The target is an XRE family transcriptional regulator from bacteria.

Target sequence: MHVEKGSSNAYADLDTPDADAMQRKAMLVMRIIDVISAKALGLAQASALMEIEASCLEAWLRGHFRDTDETVLHACLHLLEIQRH

Starting binder: PPPDVKIIIEFEEKSDLPREEMDELLLEFAREIFELVERGEGTISGKVPLSYYEIVQALMLRLFRDSDVEITFYDPEGRVIRFRKEDFRKLFEQ

Here is the predicted structure of the unmutated complex.
């Protein structure tokens, strides 16, 4: 049995569609999680700051972001990062 | 030398479970993985529908950023794919 060496993009290693875009989205969601954690925000507070539904944020945290435009994720991260105090 | 924490993900082609139920099972698997990482040694294995691999990649990004683990995929077609932290280092250093 041959063991293949994985890449940094498992979406591509598993031949899934739009692997590069999915990897970029996954990195954005991880950064969003990091900011939420660093600011000690709850789900409701974080989703309000990002101007999205709490159910939408919960879905992203569970890995469900294929249908979300990358530009939406960028905007959400920007909204979290510009928040004063 | 290989990392002391080893995670095995056996992908399967389908699941009959509703999405919400599968999400809860995968969240529980993720919690067990992080508990194993905190212990610092051991092996855990779990079966994941191939359609949910998106959650798996997100989990891998967090694991490789924060921990030194070995992750092995078994896909339904018999491929064995192994991932190590060094494969992700350049991604995180941007």
């Amino acid at each position: 049995m041959h063991v293949e060496k994985g890449s940094s993009n498992a979406y591509a290693d598993l031949d899934t569609p739009d692997a590069d875009a999915m990897q970029r989205k996954a990195m954005l969601v991880m950064r969003i999680i990091d900011v939420i954690s660093a600011k000690a925000l709850g789900l409701a507070q974080a989703s309000a700051l990002m101007e999205i539904e709490a159910s939408c944020l919960e879905a992203w945290l569970r890995g469900h972001f294929r249908d979300t435009d990358e530009t939406v994720l960028h905007a959400c991260l920007h909204l979290l990062e510009i928040q004063r105090h | 030398p290989p990392p002391d924490v080893k995670i095995i993900i056996e992908f399967e082609e389908k699941s009959d479970l509703p999405r919400e139920e599968m999400d809860e099972l995968l969240l529980e698997f993720a919690r067990e993985i992080f508990e194993l990482v905190e212990r610092g040694e051991g092996t855990i294995s779990g079966k994941v529908p191939l359609s949910y691999y998106e959650i798996v990649q997100a989990l891998m990004l967090r694991l490789f950023r924060d921990s030194d683990v070995e992750i092995t995929f078994y896909d339904p077609e018999g491929r064995v794919i192994r991932f190590r932290k060094e494969d992700f280092r350049k991604l995180f250093e941007q």

Every structure and every effect of an edit described here comes from computer prediction, not measurement.

## Trial 1

What happens if the binder changes arginine 65 to tyrosine and phenylalanine 83 to isoleucine? Arg65 touches target Met30 and forms a salt bridge with Asp34, while Phe83 rests against target Gly6, Ala10 and Asp13.

Result: The pair ranks worse, and the starting design remains the incumbent. The variant has no reliable placement on the target, so its contacts cannot tell us which edit is responsible.

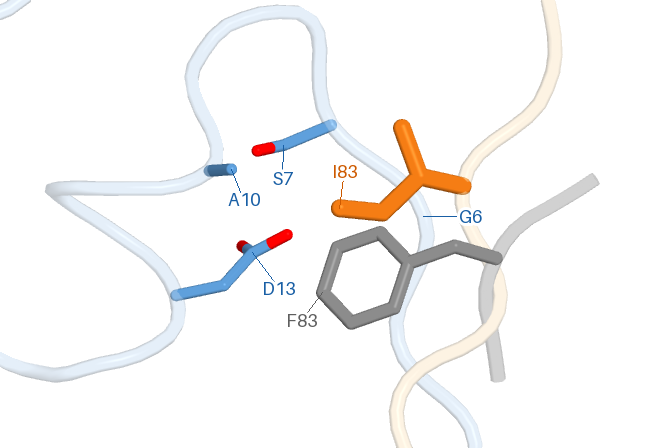
Phenylalanine 83 to isoleucine, with the old side chain gray, the new one orange, and target Gly6, Ser7, Ala10 and Asp13 blue. Here and below, any dashes link polar atoms that lie close in one sampled model; a bond that most other predictions lack is treated as absent in the text.

## Trial 2

How about leucine 61 to valine with phenylalanine 83 to arginine? Leu61, in the binder's second helix, meets target Ala26 and Met27. Phe83, in its fourth strand, covers target Gly6, Ala10 and Asp13.

Result: Predicted affinity falls, and neither edit is kept. The binding arrangement is uncertain. Shorter reach at 61 or a partly buried charge at 83 could each be at fault.

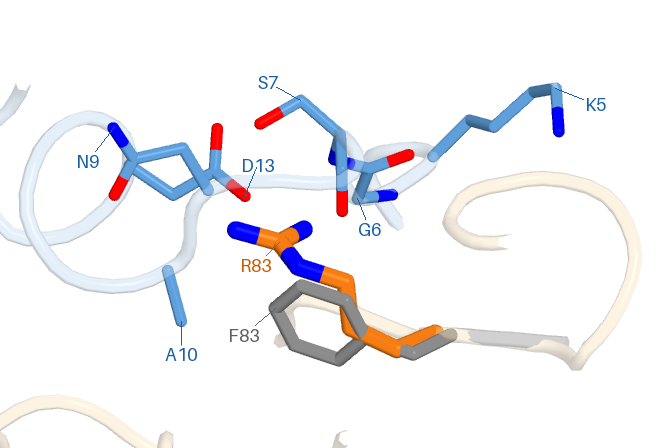
Phenylalanine 83 to arginine, overlaid on the incumbent's pose, with target Lys5, Gly6, Ser7, Asn9, Ala10 and Asp13.

## Trial 3

Does length matter when glutamate 54 changes to aspartate? From the second helix, Glu54 touches target Tyr11 and Met22, with a backbone hydrogen bond to Tyr11 and a salt bridge to Arg66.

Result: The variant ranks better and becomes the incumbent. Asp54 keeps the packing and the salt bridge but loses the hydrogen bond. The shorter acid may fit with less strain, though the contacts alone do not explain the gain.

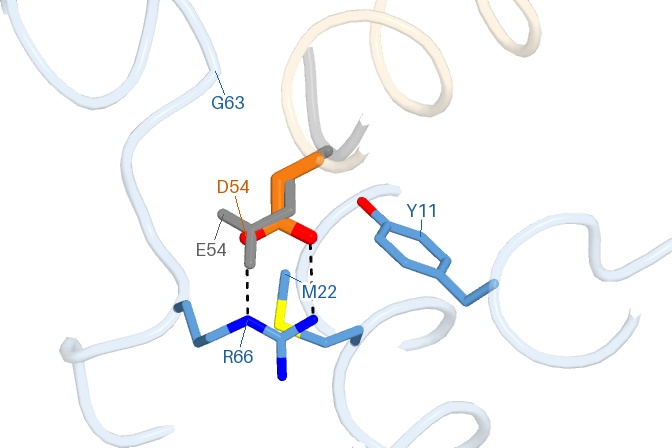
Glutamate 54 to aspartate, with target Tyr11, Met22, Gly63 and Arg66.

## Trial 4

What does an added hydroxyl do, in phenylalanine 83 to tyrosine? The existing ring lies against target Gly6, Ala10 and Asp13.

Result: The ranking is about the same, so Phe83 stays. Tyr83 preserves the packing and hydrogen-bonds to target Asp13, perhaps only replacing a bond that the acid would otherwise make with water.

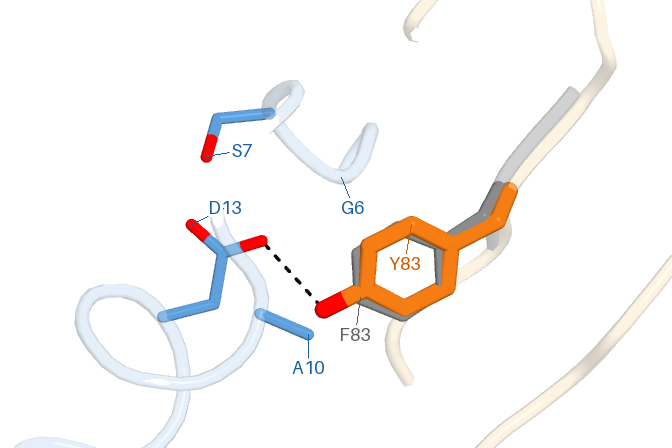
Phenylalanine 83 to tyrosine, beside target Gly6, Ser7, Ala10 and Asp13.

## Trial 5

What follows from tyrosine 53 to leucine together with isoleucine 55 to phenylalanine? In the incumbent's second helix, Tyr53 touches target Tyr11 and Thr16, and Ile55 meets the target loop at Gly63 and His64.

Result: Predicted affinity rises sharply, and both edits carry forward. Leu53 sits against target Tyr11 and Leu14, and Phe55 against target Arg62 and Gly63. Binder Arg19 and Asp54 gain hydrogen bonds to target His64 and Tyr11 respectively, and binder Asp23 gains contact with target Arg62. Some packing on target Ala10 and Leu14 is lost. The helix may be seated more favorably, but neither edit can be credited alone.

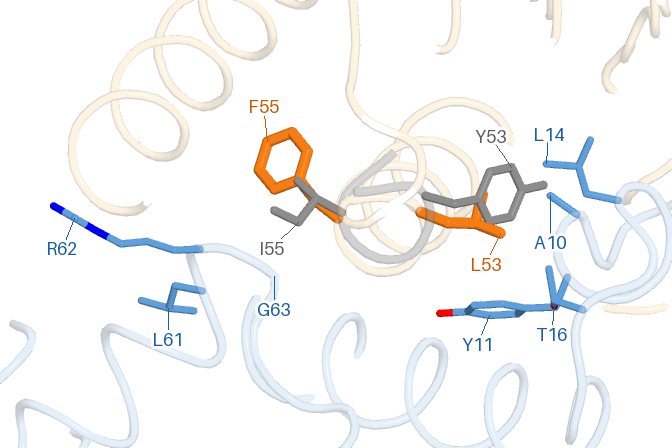
Tyrosine 53 to leucine and isoleucine 55 to phenylalanine, with target residues including Tyr11, Leu14, Thr16, Arg62 and Gly63.

## Trial 6

Lys90, in the binder's third helix, has no consistent contact with the target. What should we expect from lysine 90 to histidine?

Result: The prediction hardly moves, and Lys90 remains. His90 hydrogen-bonds to target Ser8. Elsewhere, contacts form with target Leu14 and Asp13 while others with Gly6 and Met27 disappear, so the changes may cancel.

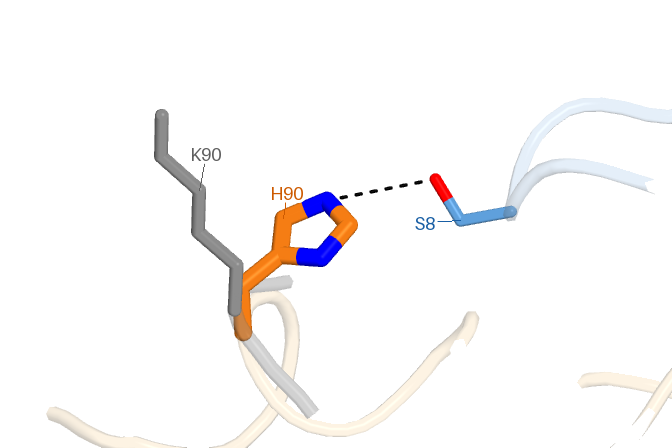
Lysine 90 to histidine, next to target Ser8.

## Trial 7

Where do phenylalanine 73 to tryptophan and arginine 82 to isoleucine take the design? Phe73, in the third strand, touches target Ala10 and Leu14. Binder Arg82 touches target Val3 and pairs its backbone with those of Glu4 and Gly6.

Result: The variant scores far below the incumbent and is dropped. Both new residues keep the old contacts, which leaves the drop largely unexplained. Despite added contacts elsewhere, binder Arg79 loses its salt bridge to target Asp15, and binder Asp87 leaves target Gly6 and Ser7. The fit along the target's N-terminal segment may be disturbed, by either edit or both.

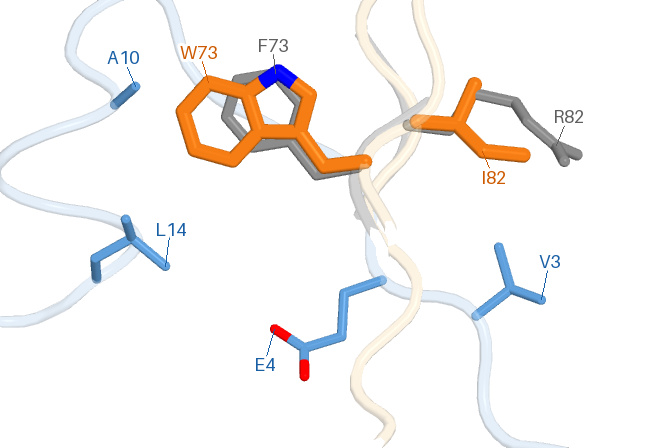
Arginine 82 to isoleucine and phenylalanine 73 to tryptophan, with target Val3, Glu4, Ala10 and Leu14.

## Trial 8

Asp75, in the binder's third strand, only grazes target Leu14. How does aspartate 75 to phenylalanine fare?

Result: It comes out about level and is not kept. Phe75 settles against target Leu14, but binder Phe73 loses target Ala10 and Leu14, and the salt bridge from binder Arg79 to target Asp15 goes. One ring seems to take over from another.

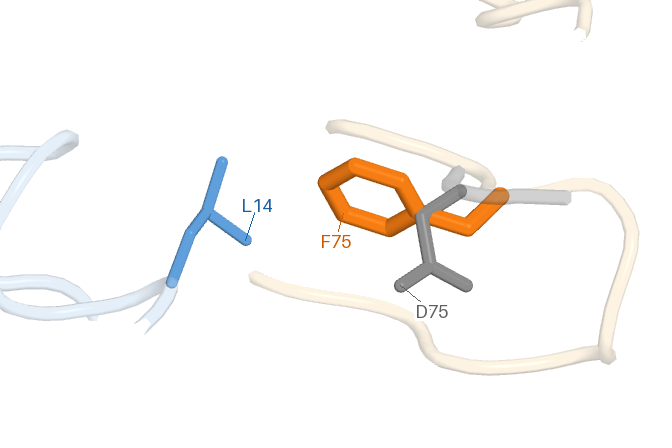
Aspartate 75 to phenylalanine, beside target Leu14.

## Trial 9

What is the effect of alanine 58 to valine? Ala58 lies within the binder's second helix, where it touches target Phe65.

Result: The edit is predicted to strengthen binding, and Val58 joins the incumbent. It keeps target Phe65 and also reaches Ala26, Val29 and Met30 on a target helix. Its extra methyl groups probably fill a hydrophobic hollow, outweighing valine's lower preference for helices.

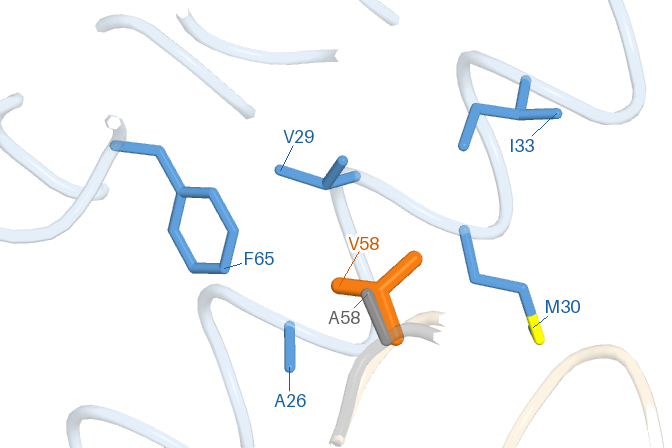
Alanine 58 to valine, among target Ala26, Val29, Met30, Ile33 and Phe65.

## Trial 10

Does valine 80 to methionine change the picture? Val80, in the fourth strand, touches target Met1 and Val3, and its backbone hydrogen-bonds to that of Glu4.

Result: Predicted affinity is essentially unchanged, and Val80 stays. Met80 makes the same contacts. Backbone pairing is available to either residue, and the longer side chain apparently finds nothing more to hold.

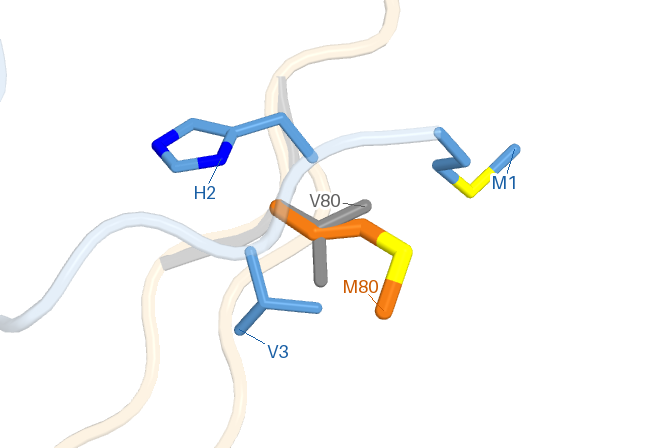
Valine 80 to methionine, with target Met1, His2 and Val3.

## Trial 11

What does a charge reversal, arginine 19 to glutamate, do in the binder's first helix? Arg19 leans on target His64 and hydrogen-bonds to it.

Result: The two designs rank about equally, so the incumbent stands. Glu19 still touches target His64 but lacks the hydrogen bond, suggesting that neither this bond nor the positive charge contributes much.

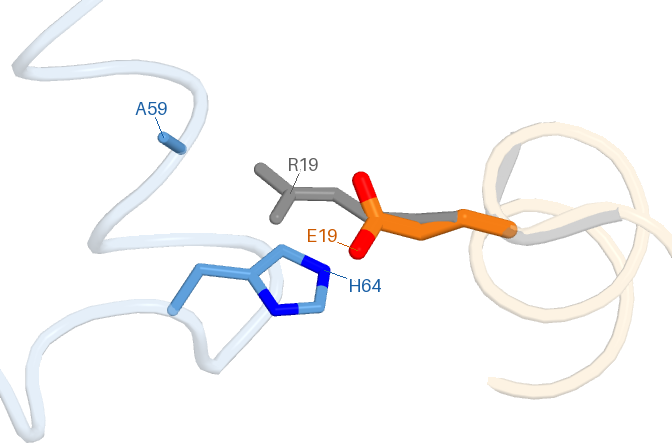
Arginine 19 to glutamate, near target Ala59 and His64.

## Trial 12

What if we combine aspartate 54 to phenylalanine with phenylalanine 83 to asparagine? Asp54 now contacts target Tyr11, Phe65 and Arg66, with a hydrogen bond to Tyr11 and a salt bridge to Arg66. Binder Phe83 covers target Gly6, Ser7 and Ala10.

Result: The pair comes out far behind in the prediction and is discarded. No dependable model of the complex emerges. A ring at 54 cannot form the salt bridge, and asparagine offers less nonpolar surface at 83, so either or both may be costly.

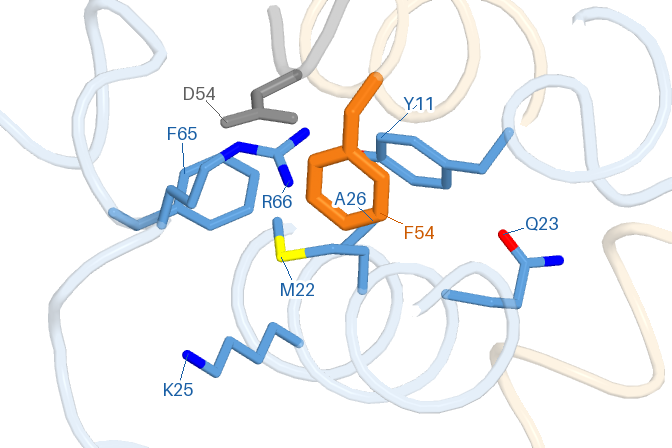
Aspartate 54 to phenylalanine, overlaid on the incumbent's pose, with target residues including Tyr11, Met22, Phe65 and Arg66.

## Trial 13

Phe88, in the binder's third helix, rests on target Ser8. How does a more polar ring do, with phenylalanine 88 to histidine?

Result: It scores about level, and Phe88 is retained. His88 still meets target Ser8, which seems to accept either ring. Binder Ile81 gains target Leu14, while binder Gln57 loses hydrogen bonds to the target backbone and binder Phe83 loses target Ser7.

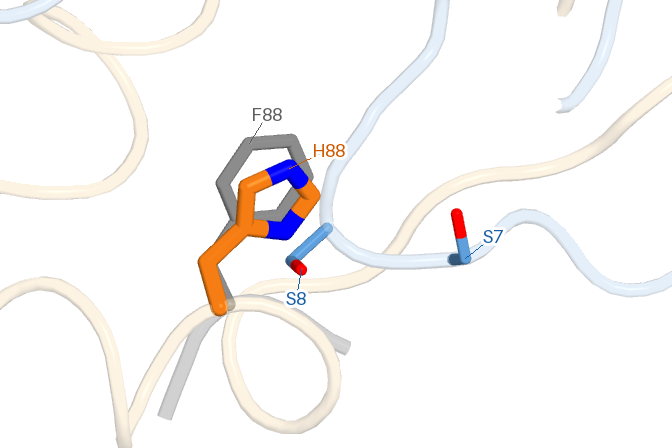
Phenylalanine 88 to histidine, beside target Ser7 and Ser8.

## Trial 14

What about aspartate 54 to lysine on its own? Asp54 sits among target Tyr11, Phe65 and Arg66, hydrogen-bonding to the tyrosine and pairing with the arginine's charge.

Result: Predicted affinity falls steeply, and Asp54 stays. The variant cannot be placed with confidence. The likely cause is that a long, positive side chain near target Arg66 replaces attraction with repulsion.

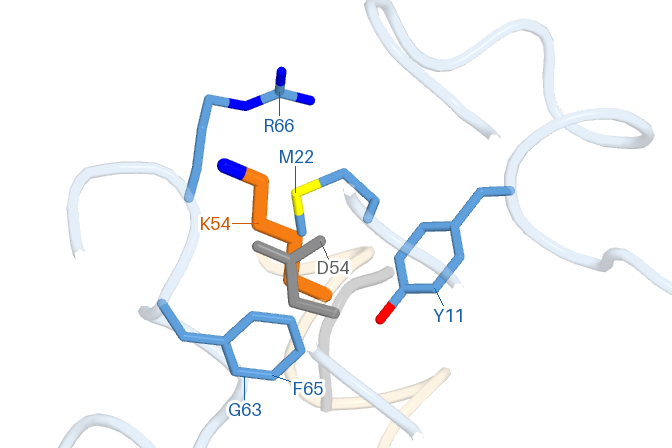
Aspartate 54 to lysine, with target Tyr11, Met22, Gly63, Phe65 and Arg66.

## Trial 15

How does the design respond to arginine 65 to methionine? Arg65, in the second helix, lies against target Met30 and forms a salt bridge with Asp34.

Result: The ranking holds about steady, and Arg65 remains. Met65 keeps target Met30 but gives up the salt bridge, and binder Phe92 also loses touch with Met30. This charge pair appears dispensable, so its loss alone probably does not explain trial 1.

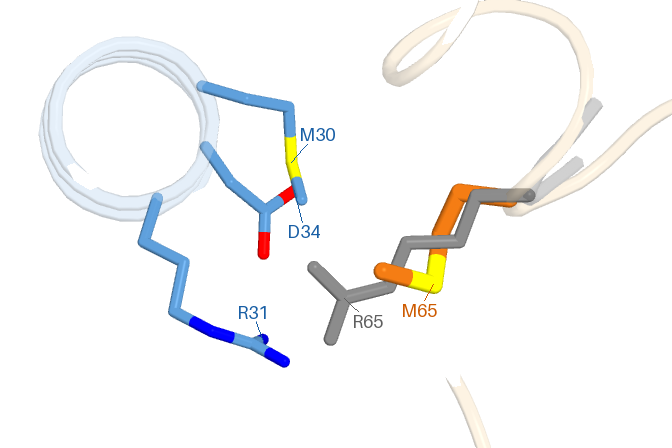
Arginine 65 to methionine, with target Met30, Arg31 and Asp34.

## Trial 16

With Val58 now in the binder, what does aspartate 75 to phenylalanine do? Asp75 still makes only glancing contact with target Leu14.

Result: Again the prediction is close to a tie, and the edit is left out. Phe75 meets target Leu14 as binder Phe73 loses target Ala10 and Leu14. Binder Arg79 gains packing on target Glu4 but loses its salt bridge to Asp15. This looks like much the same trade as before.

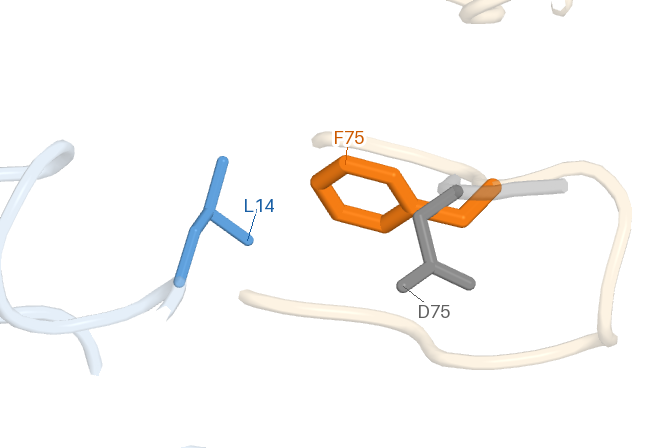
Aspartate 75 to phenylalanine, shown with target Leu14.

## Trial 17

What comes of leucine 53 to lysine? Binder Leu53 nestles against Tyr11 and Leu14 on a target helix.

Result: The edit is predicted to weaken binding greatly and is rejected. There is no trustworthy structure to inspect, but placing a charge against these largely nonpolar side chains would plausibly cost both hydration and packing.

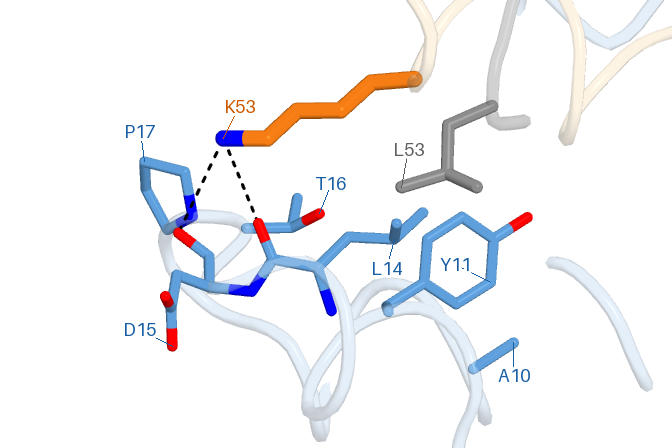
Leucine 53 to lysine, with target Ala10, Tyr11, Leu14, Asp15, Thr16 and Pro17.

## What does this target want?

The best design carries glutamate 54 to aspartate, tyrosine 53 to leucine, isoleucine 55 to phenylalanine and alanine 58 to valine. It ranks far better than the start, and its interface is predicted with confidence.

Final binder: PPPDVKIIIEFEEKSDLPREEMDELLLEFAREIFELVERGEGTISGKVPLSYLDFVQVLMLRLFRDSDVEITFYDPEGRVIRFRKEDFRKLFEQ

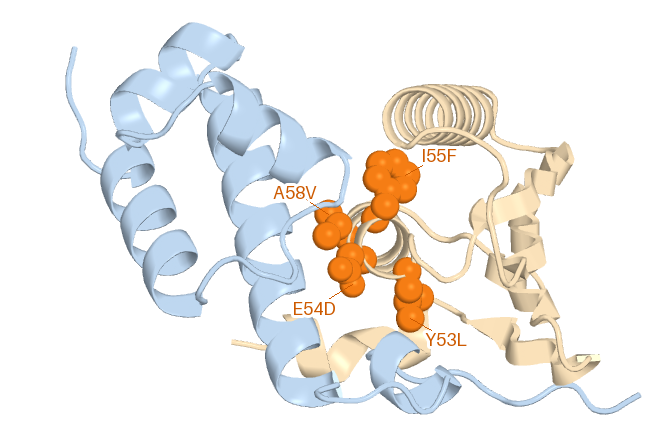
The whole final complex, with the target pale blue, the binder pale orange and side chains that differ from the start as orange spheres.

The predictions favor a closely fitted second helix. Position 54 does best with a short acid beside target Arg66 and Tyr11, and position 58 with valine against target Ala26, Val29, Met30 and Phe65. Single edits support both. Leucine at 53, facing target Tyr11 and Leu14, and phenylalanine at 55, facing target Arg62 and Gly63, are favored as a pair.

In the models, binder positions 80 and 82 hold the target's N-terminal segment through backbone pairing. An aromatic ring at 83 is the safer choice, although its nonaromatic replacements are only tested alongside other edits. An extra hydrogen bond from 83 or 90, or a ring at 75, brings no clear predicted gain, and positions 19, 65, 80 and 88 each tolerate a substitution.

The predictions argue against combining tryptophan at 73 with isoleucine at 82, against giving up the acid at 54, and most directly against lysine at either 53 or 54.